User: The target is large ribosomal subunit protein mL53 from Yarrowia, and the binder is a nanobody.
Target, numbered along the chain shown: MITKYFTNIAVQFKASSAGAHTARTFLAAIPLSAKTGGTKIVAKVLPEAGNGEDKIEVKFKDGHVIKVDPKLGKFVDLSRQFDSHSQKLKIAEKIDA
Starting nanobody, also numbered straight along its chain: QVQLQESGGGLVQTGGSLRLSCKASGRSFIILAMAWSRQAPGKQREFVASIIWPNGRAYYSGSVKGRFTVSRDNAKETVYLQMNDLKPEDSAVYYCAAKVLELGPEGYELNYYWGRGTQVTVSS

In silico complex, binder last:
Amino acid sequence: MITKYFTNIAVQFKASSAGAHTARTFLAAIPLSAKTGGTKIVAKVLPEAGNGEDKIEVKFKDGHVIKVDPKLGKFVDLSRQFDSHSQKLKIAEKIDA
Amino acid sequence: QVQLQESGGGLVQTGGSLRLSCKASGRSFIILAMAWSRQAPGKQREFVASIIWPNGRAYYSGSVKGRFTVSRDNAKETVYLQMNDLKPEDSAVYYCAAKVLELGPEGYELNYYWGRGTQVTVSS
């Protein structure tokens, strides 16, 4: 998973939800270099009884935001969505250089 | 505040085996992943193995694949490194690392912790 172009990561999930495994796997994939490189990372473990929904949200350096429901896909599929936008930004960075 | 405590290091002959353990302890944390790295004198610290806590999926460096096995015990919050067919080049200080969600003032934060290391020495 390419994290170079992320500015913000927000993850929330209910511990017992179908999305919890994917949400935790996504968080486990974030390298230390993303945190030390300035990406703001926030996680919430939602109350089981509350109205909160599972979410993975990534904001990119160009202001683009991708929101996904971790119940609806496996980590590999979600990682591909984020990488697709990162590759667009990587190409744009090369053209401007 | 998460603490990592490594154990199981020592002196072993070439071809021998060792099992390292690393226990995570503290308040209000969720383990996301644990890993092993090593550093020999005069060399850079290198990745050895990691395990993703929710699914148990393991990753290995090419130099240890097939000889080392990483595993976890969720109830004990402990990662293990079974090292088989040890070679002199495996001699190093082995460090445990953890990625955790740790409860802070604004909710859970992604934090990274490192152990103090345990010496593994493989004699010829």
Every structure and binding effect discussed here is computed, not measured; plausible as they may be, they remain predictions. In the first trial, L32S in CDR1 comes with Y108M and Y112W in CDR3. Does this variant lose or gain affinity relative to the reference, the starting design?

Reply: It is predicted to lose a great deal of affinity, so the reference stays. In the reference, the binder's Leu32 packs on target Arg24, Leu27 and Ala28. Its Tyr108 pairs backbone to backbone with Ala43 and packs on Ala43 and Val45, while Tyr112 hydrogen-bonds to the backbone of Ile30 and Pro31 and packs on Pro31, Leu32 and Lys35. The variant has no clearly predicted pose, so its contacts can't be read. Small, polar Ser32 probably gives up nonpolar packing, but the three changes can't be separated.

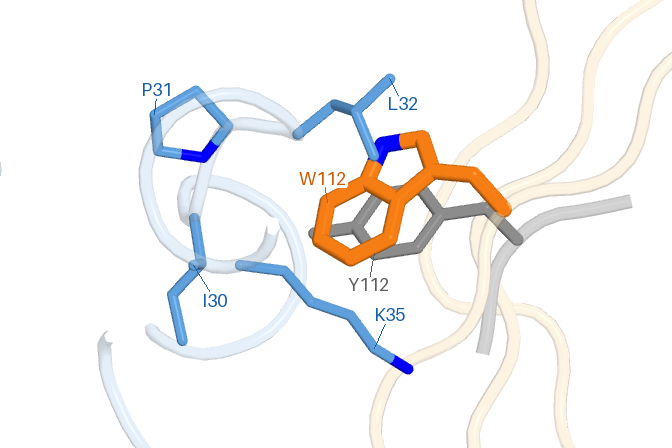
Y112W beside target Ile30, Pro31, Leu32 and Lys35, with the old side chain gray, the new one orange and the target's residues blue. Dashes in these pictures mark polar contacts in a single prediction; only those that persist from model to model count as bonds in the text.

User: Next come N55H and A58T in CDR2, with Y108S in CDR3. Is that variant a stronger or weaker binder than the reference?

Reply: Stronger, by prediction, and all three changes are carried forward. Asn55 only grazes target His21 and Thr25; His55 hydrogen-bonds to both and packs on them. Ser108 keeps the backbone pairing with Ala43 but loses the packing on Val45. Position 58 has no steady target contact before or after. Elsewhere, the binder's Glu109 gains a salt bridge with Lys35, and Ile52 stops packing on Ala28. Histidine's polar ring plausibly suits the polar pair it meets, though no single change can claim the gain.

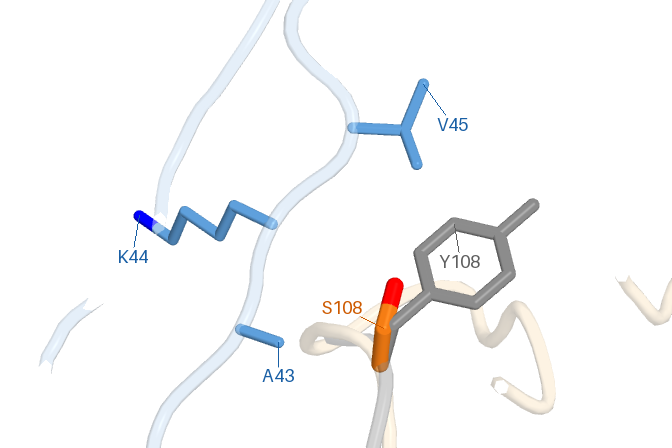
Y108S beside target Ala43, Lys44 and Val45.

User: Would P54V, a lone change in CDR2, be bad news for binding?

Reply: No, it's good news in the predictions, and Val54 joins the reference. Pro54 packs on target Arg24; Val54 packs on both Arg24 and His21, and the binder's Ile52 packs on Ala28 again. As this is the only change, the predicted gain belongs to it, probably through the extra nonpolar packing.

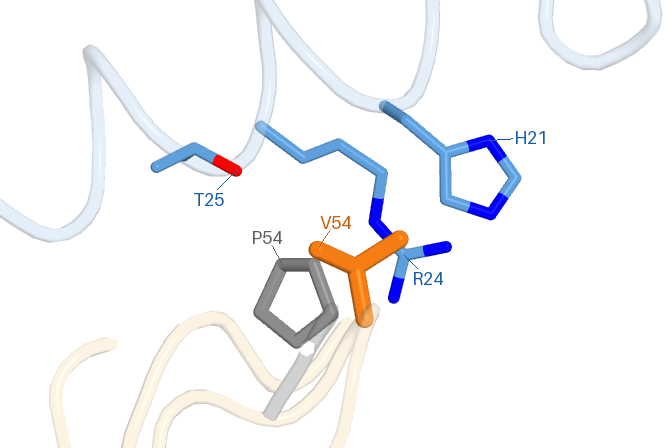
P54V beside target His21, Arg24 and Thr25.

User: Rate L32F in CDR1, V54T in CDR2 and K99R in CDR3, taken together: helps, hurts or neutral?

Reply: Hurts, and badly, according to the model; the reference is unchanged. There, Leu32 packs on Arg24, Leu27 and Ala28, Val54 on His21 and Arg24, and Lys99 hydrogen-bonds to the backbone of Ala28 and Ile30 while packing on Ala28. No dependable pose emerges for the variant. Arginine keeps lysine's positive charge but is bulkier, which may not suit this spot; the trial can't say which change does the damage.

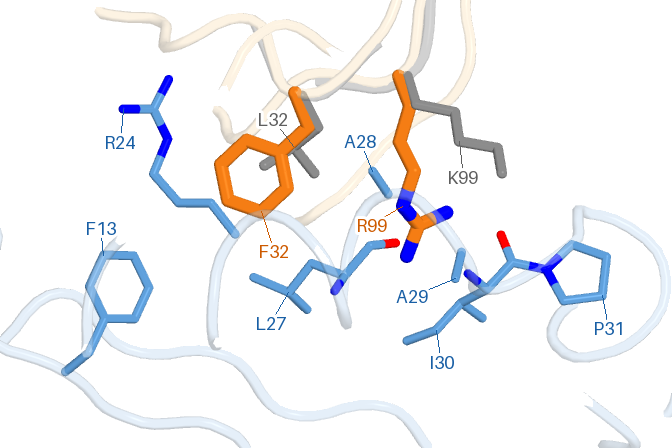
K99R and L32F, laid onto the earlier design's pose, near target Phe13, Arg24, Leu27, Ala28, Ala29, Ile30 and Pro31.

User: Could L110I, alone in CDR3, cost the binder some of its grip on the target?

Reply: Yes, the predicted grip loosens greatly, and Leu110 stays. Leucine here packs on target Ile30 and Ile41; isoleucine packs on Leu27 instead. The backbone hydrogen bond from position 110 to Lys35 survives. Around it, the binder's Leu32 loses Arg24, and Tyr112 gains a hydrogen bond to the backbone of Leu32 but no longer packs on Lys35. Both side chains are equally greasy, so the difference in shape is the likely culprit.

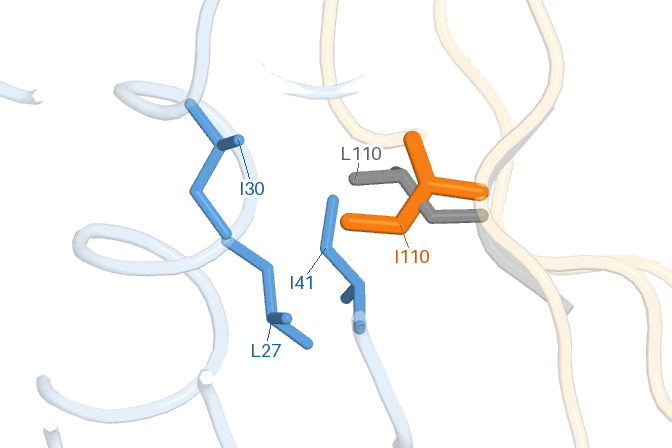
L110I beside target Leu27, Ile30 and Ile41.

User: Now I52A in CDR2 with L103H and S108D in CDR3. Does affinity rise or fall against the reference?

Reply: It falls far, by prediction, and none of the three is kept. In the reference, Ile52 packs on target Ala28, Leu103 on Val45 and Ser108 on Ala43. The variant's pose is too uncertain to show what replaces these contacts. A plausible reason is that the changes remove nonpolar bulk and put a charge beside nonpolar residues, but their shares are unknown.

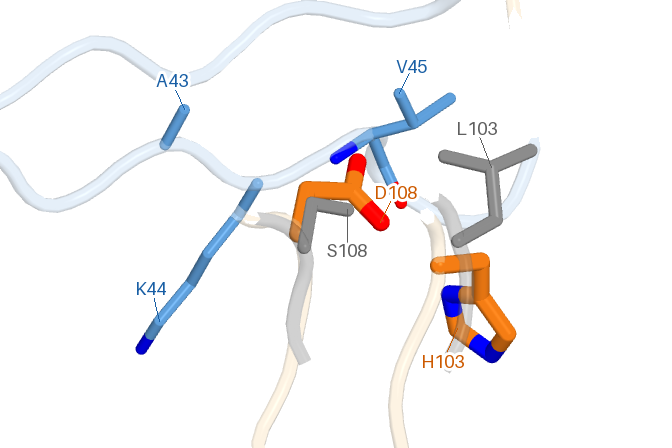
S108D and L103H, laid onto the earlier design's pose, near target Ala43, Lys44 and Val45.

User: Is the Y112E variant, a single change in CDR3, a stronger or weaker binder than the reference?

Reply: Neither; it is predicted to be about on par, and Tyr112 stays in the reference. Glu112 gives up the hydrogen bonds to the backbone of Ile30 and Pro31 and the packing on Pro31 and Lys35, keeping only Leu32. Elsewhere, the binder's Leu101 gains packing on Ala43 while Leu110 loses Ile41. Glutamate's negative charge near positive Lys35 may offset some of the loss, though no salt bridge is predicted.

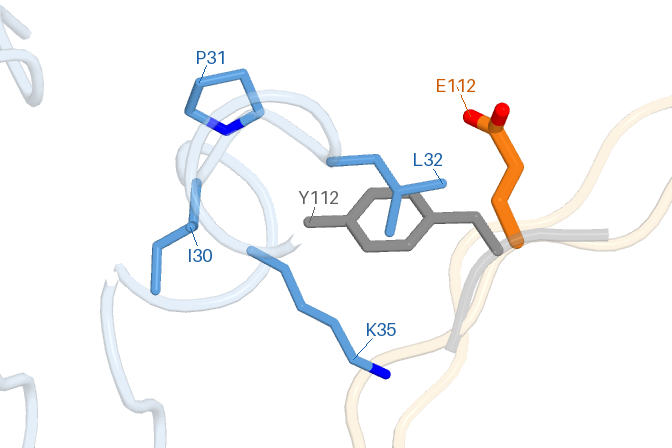
Y112E beside target Ile30, Pro31, Leu32 and Lys35.

User: Is I31F in CDR1, joined by L110Y and Y112V in CDR3, bad news for binding?

Reply: Yes, very bad news in the predictions, so the reference holds. Ile31 merely brushes target Arg24, whereas Phe31 makes a backbone hydrogen bond to it. Tyr110 keeps its backbone bond to Lys35 and its packing on Ile41 but loses Ile30. Val112 retains only Leu32. Ser108 gains a hydrogen bond to the backbone of Val45, while Glu109 loses its salt bridge with Lys35. Valine is smaller than tyrosine and can't hydrogen-bond through its side chain, which may contribute; the changes aren't separable.

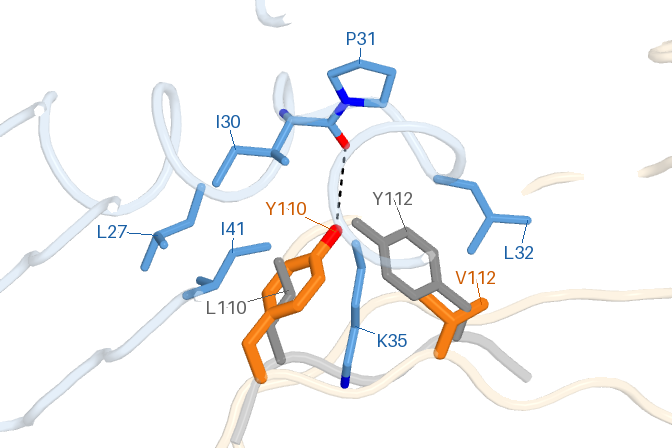
L110Y and Y112V near target Leu27, Ile30, Pro31, Leu32, Lys35 and Ile41.

User: Rate E109L, L110Y and Y112G, all in CDR3: helps, hurts or neutral?

Reply: Hurts, the model expects, and the reference stays put. Leu109 has no steady target contact, where Glu109 had a salt bridge with Lys35. Tyr110 does rather well: it keeps Ile30, Ile41 and the backbone bond to Lys35, and adds packing on Leu32 and a hydrogen bond to the backbone of Ile30. Gly112, however, scarcely meets Leu32. The binder's Lys99 gains packing on Leu32, and Leu101 on Ala43. The lost charge pair and the missing side chain at 112 probably outweigh these gains.

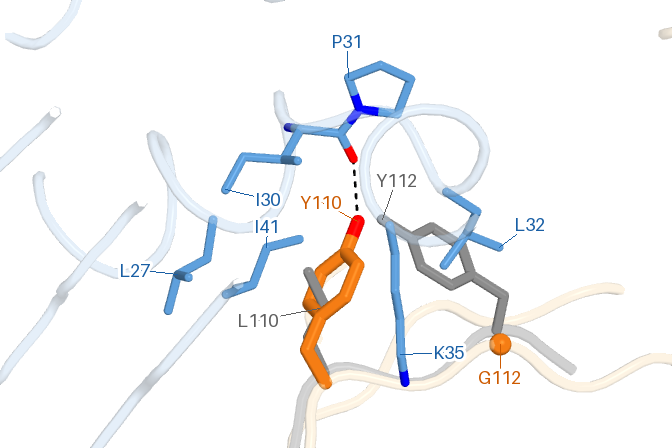
L110Y and Y112G near target Leu27, Ile30, Pro31, Leu32, Lys35 and Ile41.

User: Could V54I in CDR2, with L110I and Y112L in CDR3, cost the binder some of its grip?

Reply: Yes, a large part of it, by prediction, and the reference is kept. Ile54 still packs on target His21 and Arg24. Ile110 keeps Ile30 and the backbone bond to Lys35 but loses Ile41, and Leu112 keeps only Leu32. The binder's Leu32, Ile52 and Leu101 lose Arg24, Ala28 and Phe13 respectively, though Ser108 gains a hydrogen bond to the backbone of Ala43. Leucine can't replace tyrosine's polar contacts, a likely part of a shared loss.

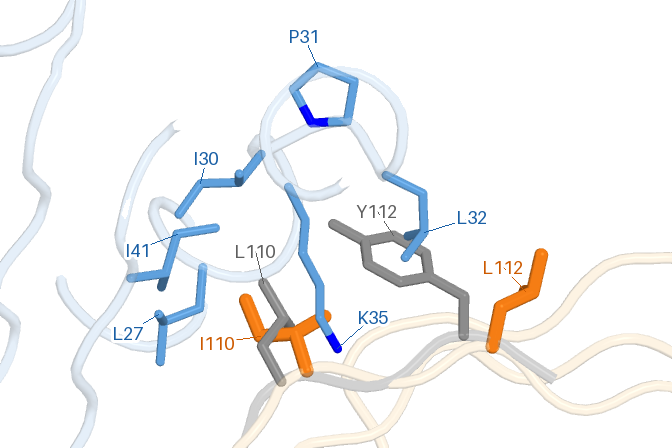
L110I and Y112L near target Leu27, Ile30, Pro31, Leu32, Lys35 and Ile41.

User: What of I30P in CDR1, I52L in CDR2 and S108D in CDR3? Does the variant lose or gain affinity?

Reply: It loses much of it in the predictions, and the reference stands. Ile30 has only slight contact with target Arg24 and Val45, Ile52 packs on Ala28, and Ser108 packs on Ala43. The model offers no reliable pose for the variant. Asp108 would bring a negative charge to nonpolar Ala43, a possible reason, but the blame can't be divided.

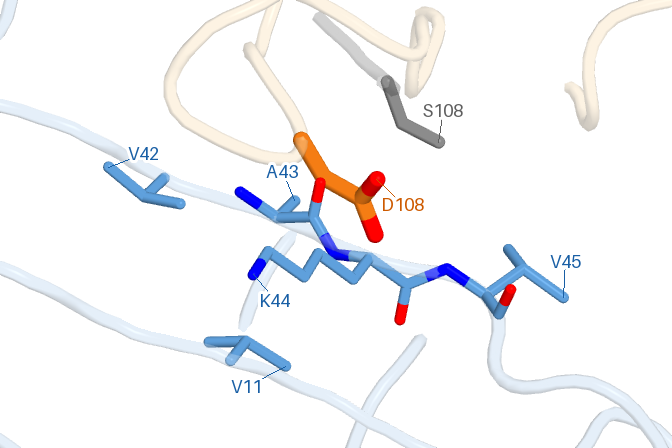
S108D, laid onto the earlier design's pose, near target Val11, Val42, Ala43, Lys44 and Val45.

User: Is the variant with V54E in CDR2 and L110M and Y112H in CDR3 stronger or weaker than the reference?

Reply: Much weaker, by prediction, and nothing carries over. Glu54 looks good on its own: it still packs on target His21 and Arg24, and adds a hydrogen bond to His21 and a salt bridge with Arg24. But Met110 loses Ile30, keeping Ile41 and the backbone bond to Lys35, and His112 keeps only Leu32. The binder's Lys99 also stops packing on Ala28. The new charge pairing apparently doesn't make up for the losses.

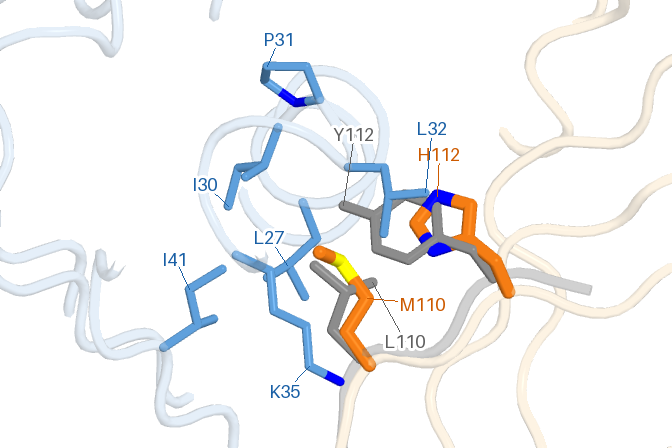
L110M and Y112H near target Leu27, Ile30, Pro31, Leu32, Lys35 and Ile41.

User: Would G107A, S108Y and Y112F, all in CDR3, be bad news for binding?

Reply: No, they are good news as a set, the model predicts, and all three enter the reference. Ala107 lightly touches target Val42, Ala43 and Lys44, where glycine had no steady contact. Tyr108 keeps the backbone pairing with Ala43 and restores packing on Val45. Phe112 drops tyrosine's hydrogen bonds but still packs on Pro31, Leu32 and Lys35. The binder's Leu101 trades Phe13 for Leu27 and Ala43, and Glu109 loses its salt bridge with Lys35. Added nonpolar packing plausibly pays for the lost polar contacts, without showing which change matters most.

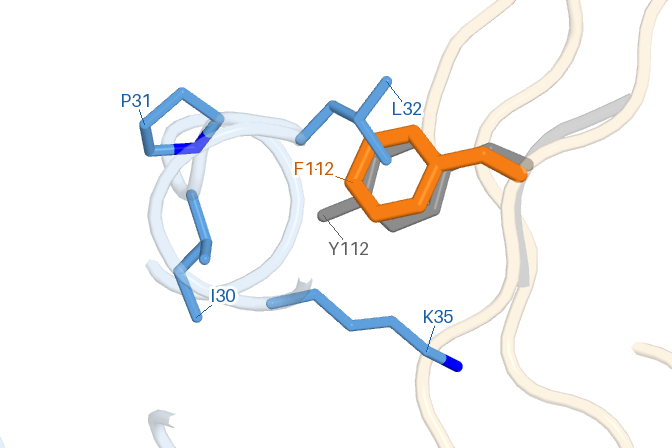
Y112F beside target Ile30, Pro31, Leu32 and Lys35.

User: Rate K99L, on its own in CDR3: helps, hurts or neutral?

Reply: Hurts severely, by prediction, so Lys99 remains. Lysine hydrogen-bonds to the backbone of target Ala28 and Ile30 and packs on Ala28. With leucine, the prediction finds no trustworthy pose. Leucine's side chain can't hydrogen-bond, which probably explains the loss, and here no other change shares the blame.

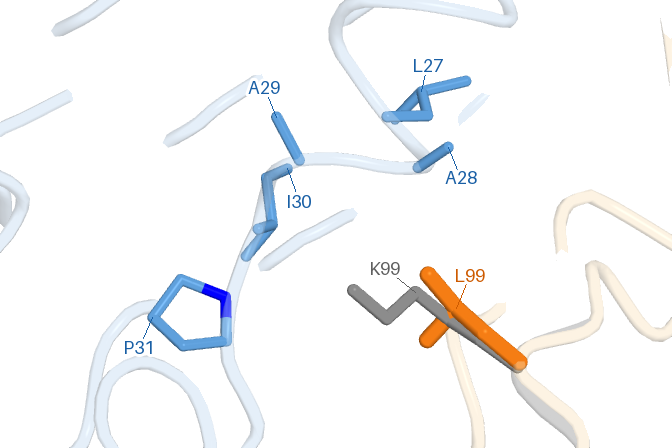
K99L, laid onto the earlier design's pose, near target Leu27, Ala28, Ala29, Ile30 and Pro31.

User: Could I30Y in CDR1, V54Y in CDR2 and Y108F in CDR3 cost the binder some of its grip?

Reply: Yes, the computed loss is large, and the reference doesn't move. Yet Phe108 keeps all of Tyr108's contacts with target Ala43 and Val45, and Tyr54 keeps His21 and Arg24 while adding a hydrogen bond to His21. Tyr30 loses Ile30's faint touch on Arg24 and Val45, the binder's Leu32 stops packing on Arg24, and Ala107 gains packing on Lys44. These contacts don't explain so large a drop.

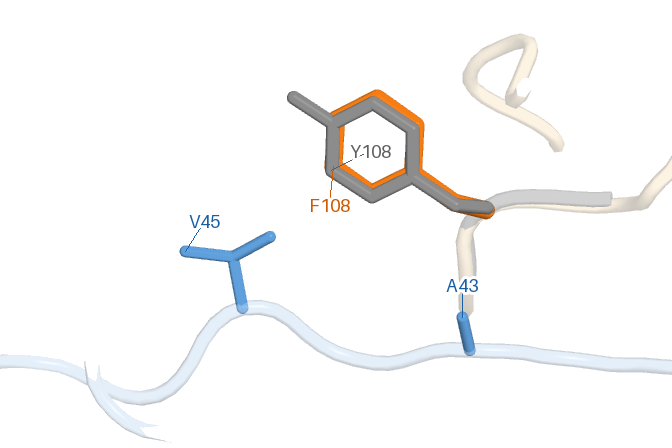
Y108F beside target Ala43 and Val45.

User: With H55D in CDR2 and K99L and F112Y in CDR3, is affinity lost or gained?

Reply: Lost, and heavily, in the predictions; the reference is retained. His55 now only skims target His21 and Thr25, Lys99 holds the backbone of Ala28 and Ile30, and Phe112 packs on Pro31, Leu32 and Lys35. The variant's pose is unclear. K99L is also predicted to be very harmful alone, so it probably accounts for much of this; the other two can't be judged.

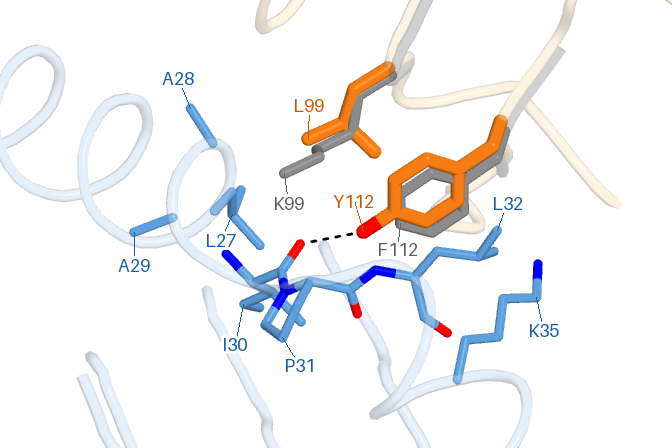
F112Y and K99L near target Leu27, Ala28, Ala29, Ile30, Pro31, Leu32 and Lys35.

User: Is the variant with R57I in CDR2 and K99M and Y108S in CDR3 stronger or weaker?

Reply: Weaker, by prediction, and the reference stays. Met99 packs on target Ala28 and Ile30 but loses lysine's hydrogen bonds to their backbone. Ser108 keeps the backbone pairing with Ala43 and loses Val45. Position 57 has no steady target contact either way. The binder's Leu101 loses Leu27 and Phe112 loses Pro31, while Ile31 gains a backbone hydrogen bond to Arg24 and His55 bonds to and packs on Thr25. Methionine's inability to replace lysine's polar contacts is a likely factor.

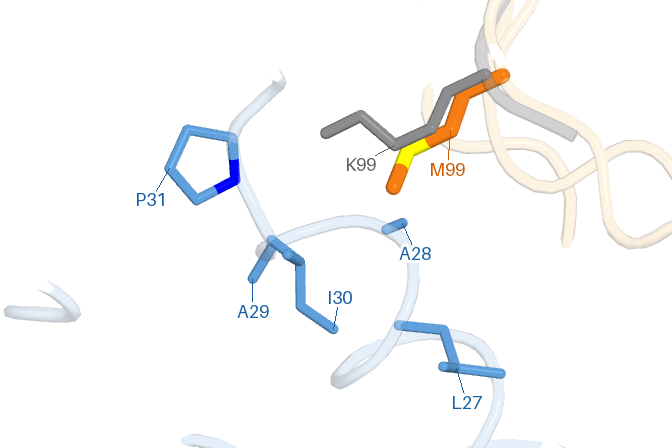
K99M near target Leu27, Ala28, Ala29, Ile30 and Pro31.

User: Are I30D in CDR1 and E109N and F112L in CDR3 bad news for binding?

Reply: Yes, the model predicts a large loss, and the reference is kept. Ile30 and Glu109 make only marginal contact, with target Arg24 and Val45 and with Ile41 respectively, while Phe112 packs on Pro31, Leu32 and Lys35. No settled pose is available for the variant. Leucine lacks phenylalanine's aromatic ring, which may weaken that packing, but the trial doesn't isolate it.

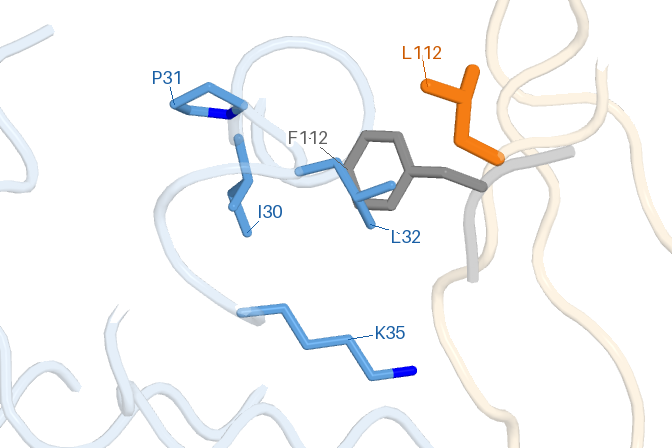
F112L beside target Ile30, Pro31, Leu32 and Lys35.

User: Which design is the best overall, then?

Reply: The one formed by G107A, S108Y and Y112F on top of the earlier gains. Against the start it carries P54V, N55H, A58T, G107A and Y112F, with Tyr108 back in place, and it is predicted to bind far better.
Best design: QVQLQESGGGLVQTGGSLRLSCKASGRSFIILAMAWSRQAPGKQREFVASIIWVHGRTYYSGSVKGRFTVSRDNAKETVYLQMNDLKPEDSAVYYCAAKVLELGPEAYELNFYWGRGTQVTVSS

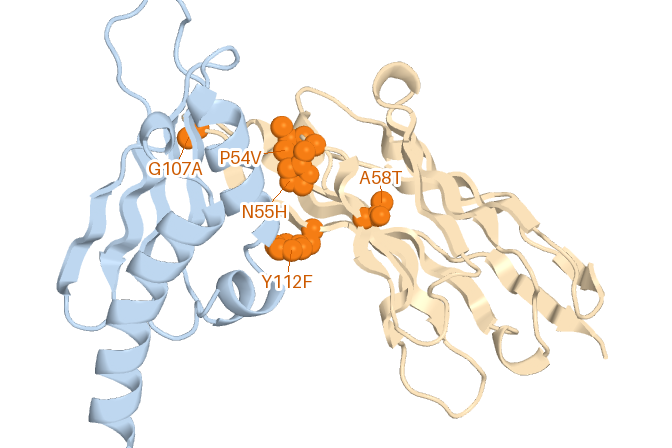
The whole final complex, with the target pale blue, the binder pale orange and the side chains that differ from the start shown as orange spheres.

User: What does this target want from a binder?

Reply: The predictions favor a mostly nonpolar surface with a few well-placed polar contacts. Lys99 is the clearest requirement: it reaches the backbone of target Ala28 and Ile30, leucine alone is very costly, and arginine and methionine appear only in losing sets. Leu110 should also stay, since even isoleucine alone is predicted to hurt badly, and tyrosine and methionine fare poorly in company.

At position 54, valine beats proline against His21 and Arg24; threonine, isoleucine, glutamate and tyrosine appear only in weaker combinations. Position 112 favors an aromatic that covers Pro31, Leu32 and Lys35. Phenylalanine sits in the best design, so tyrosine's hydrogen bonds seem dispensable, and glutamate alone is roughly neutral against tyrosine.

At position 108, tyrosine and serine both occur in improved designs and keep the backbone pairing with Ala43. Aspartate is best avoided there, though it was never tested alone. Leu32 and Ile52 supply nonpolar packing near Ala28, and every set that replaces either is predicted to do much worse. Leu101, Asn111 and Trp114 also touch the target, through Leu27 and Ala43, Lys35, and Leu32 respectively, but they were never varied, so keeping them is simply the cautious choice.

Above all, avoid trading this packing for an attractive new polar contact: Glu54 gains a salt bridge, yet its set is still predicted to bind far worse.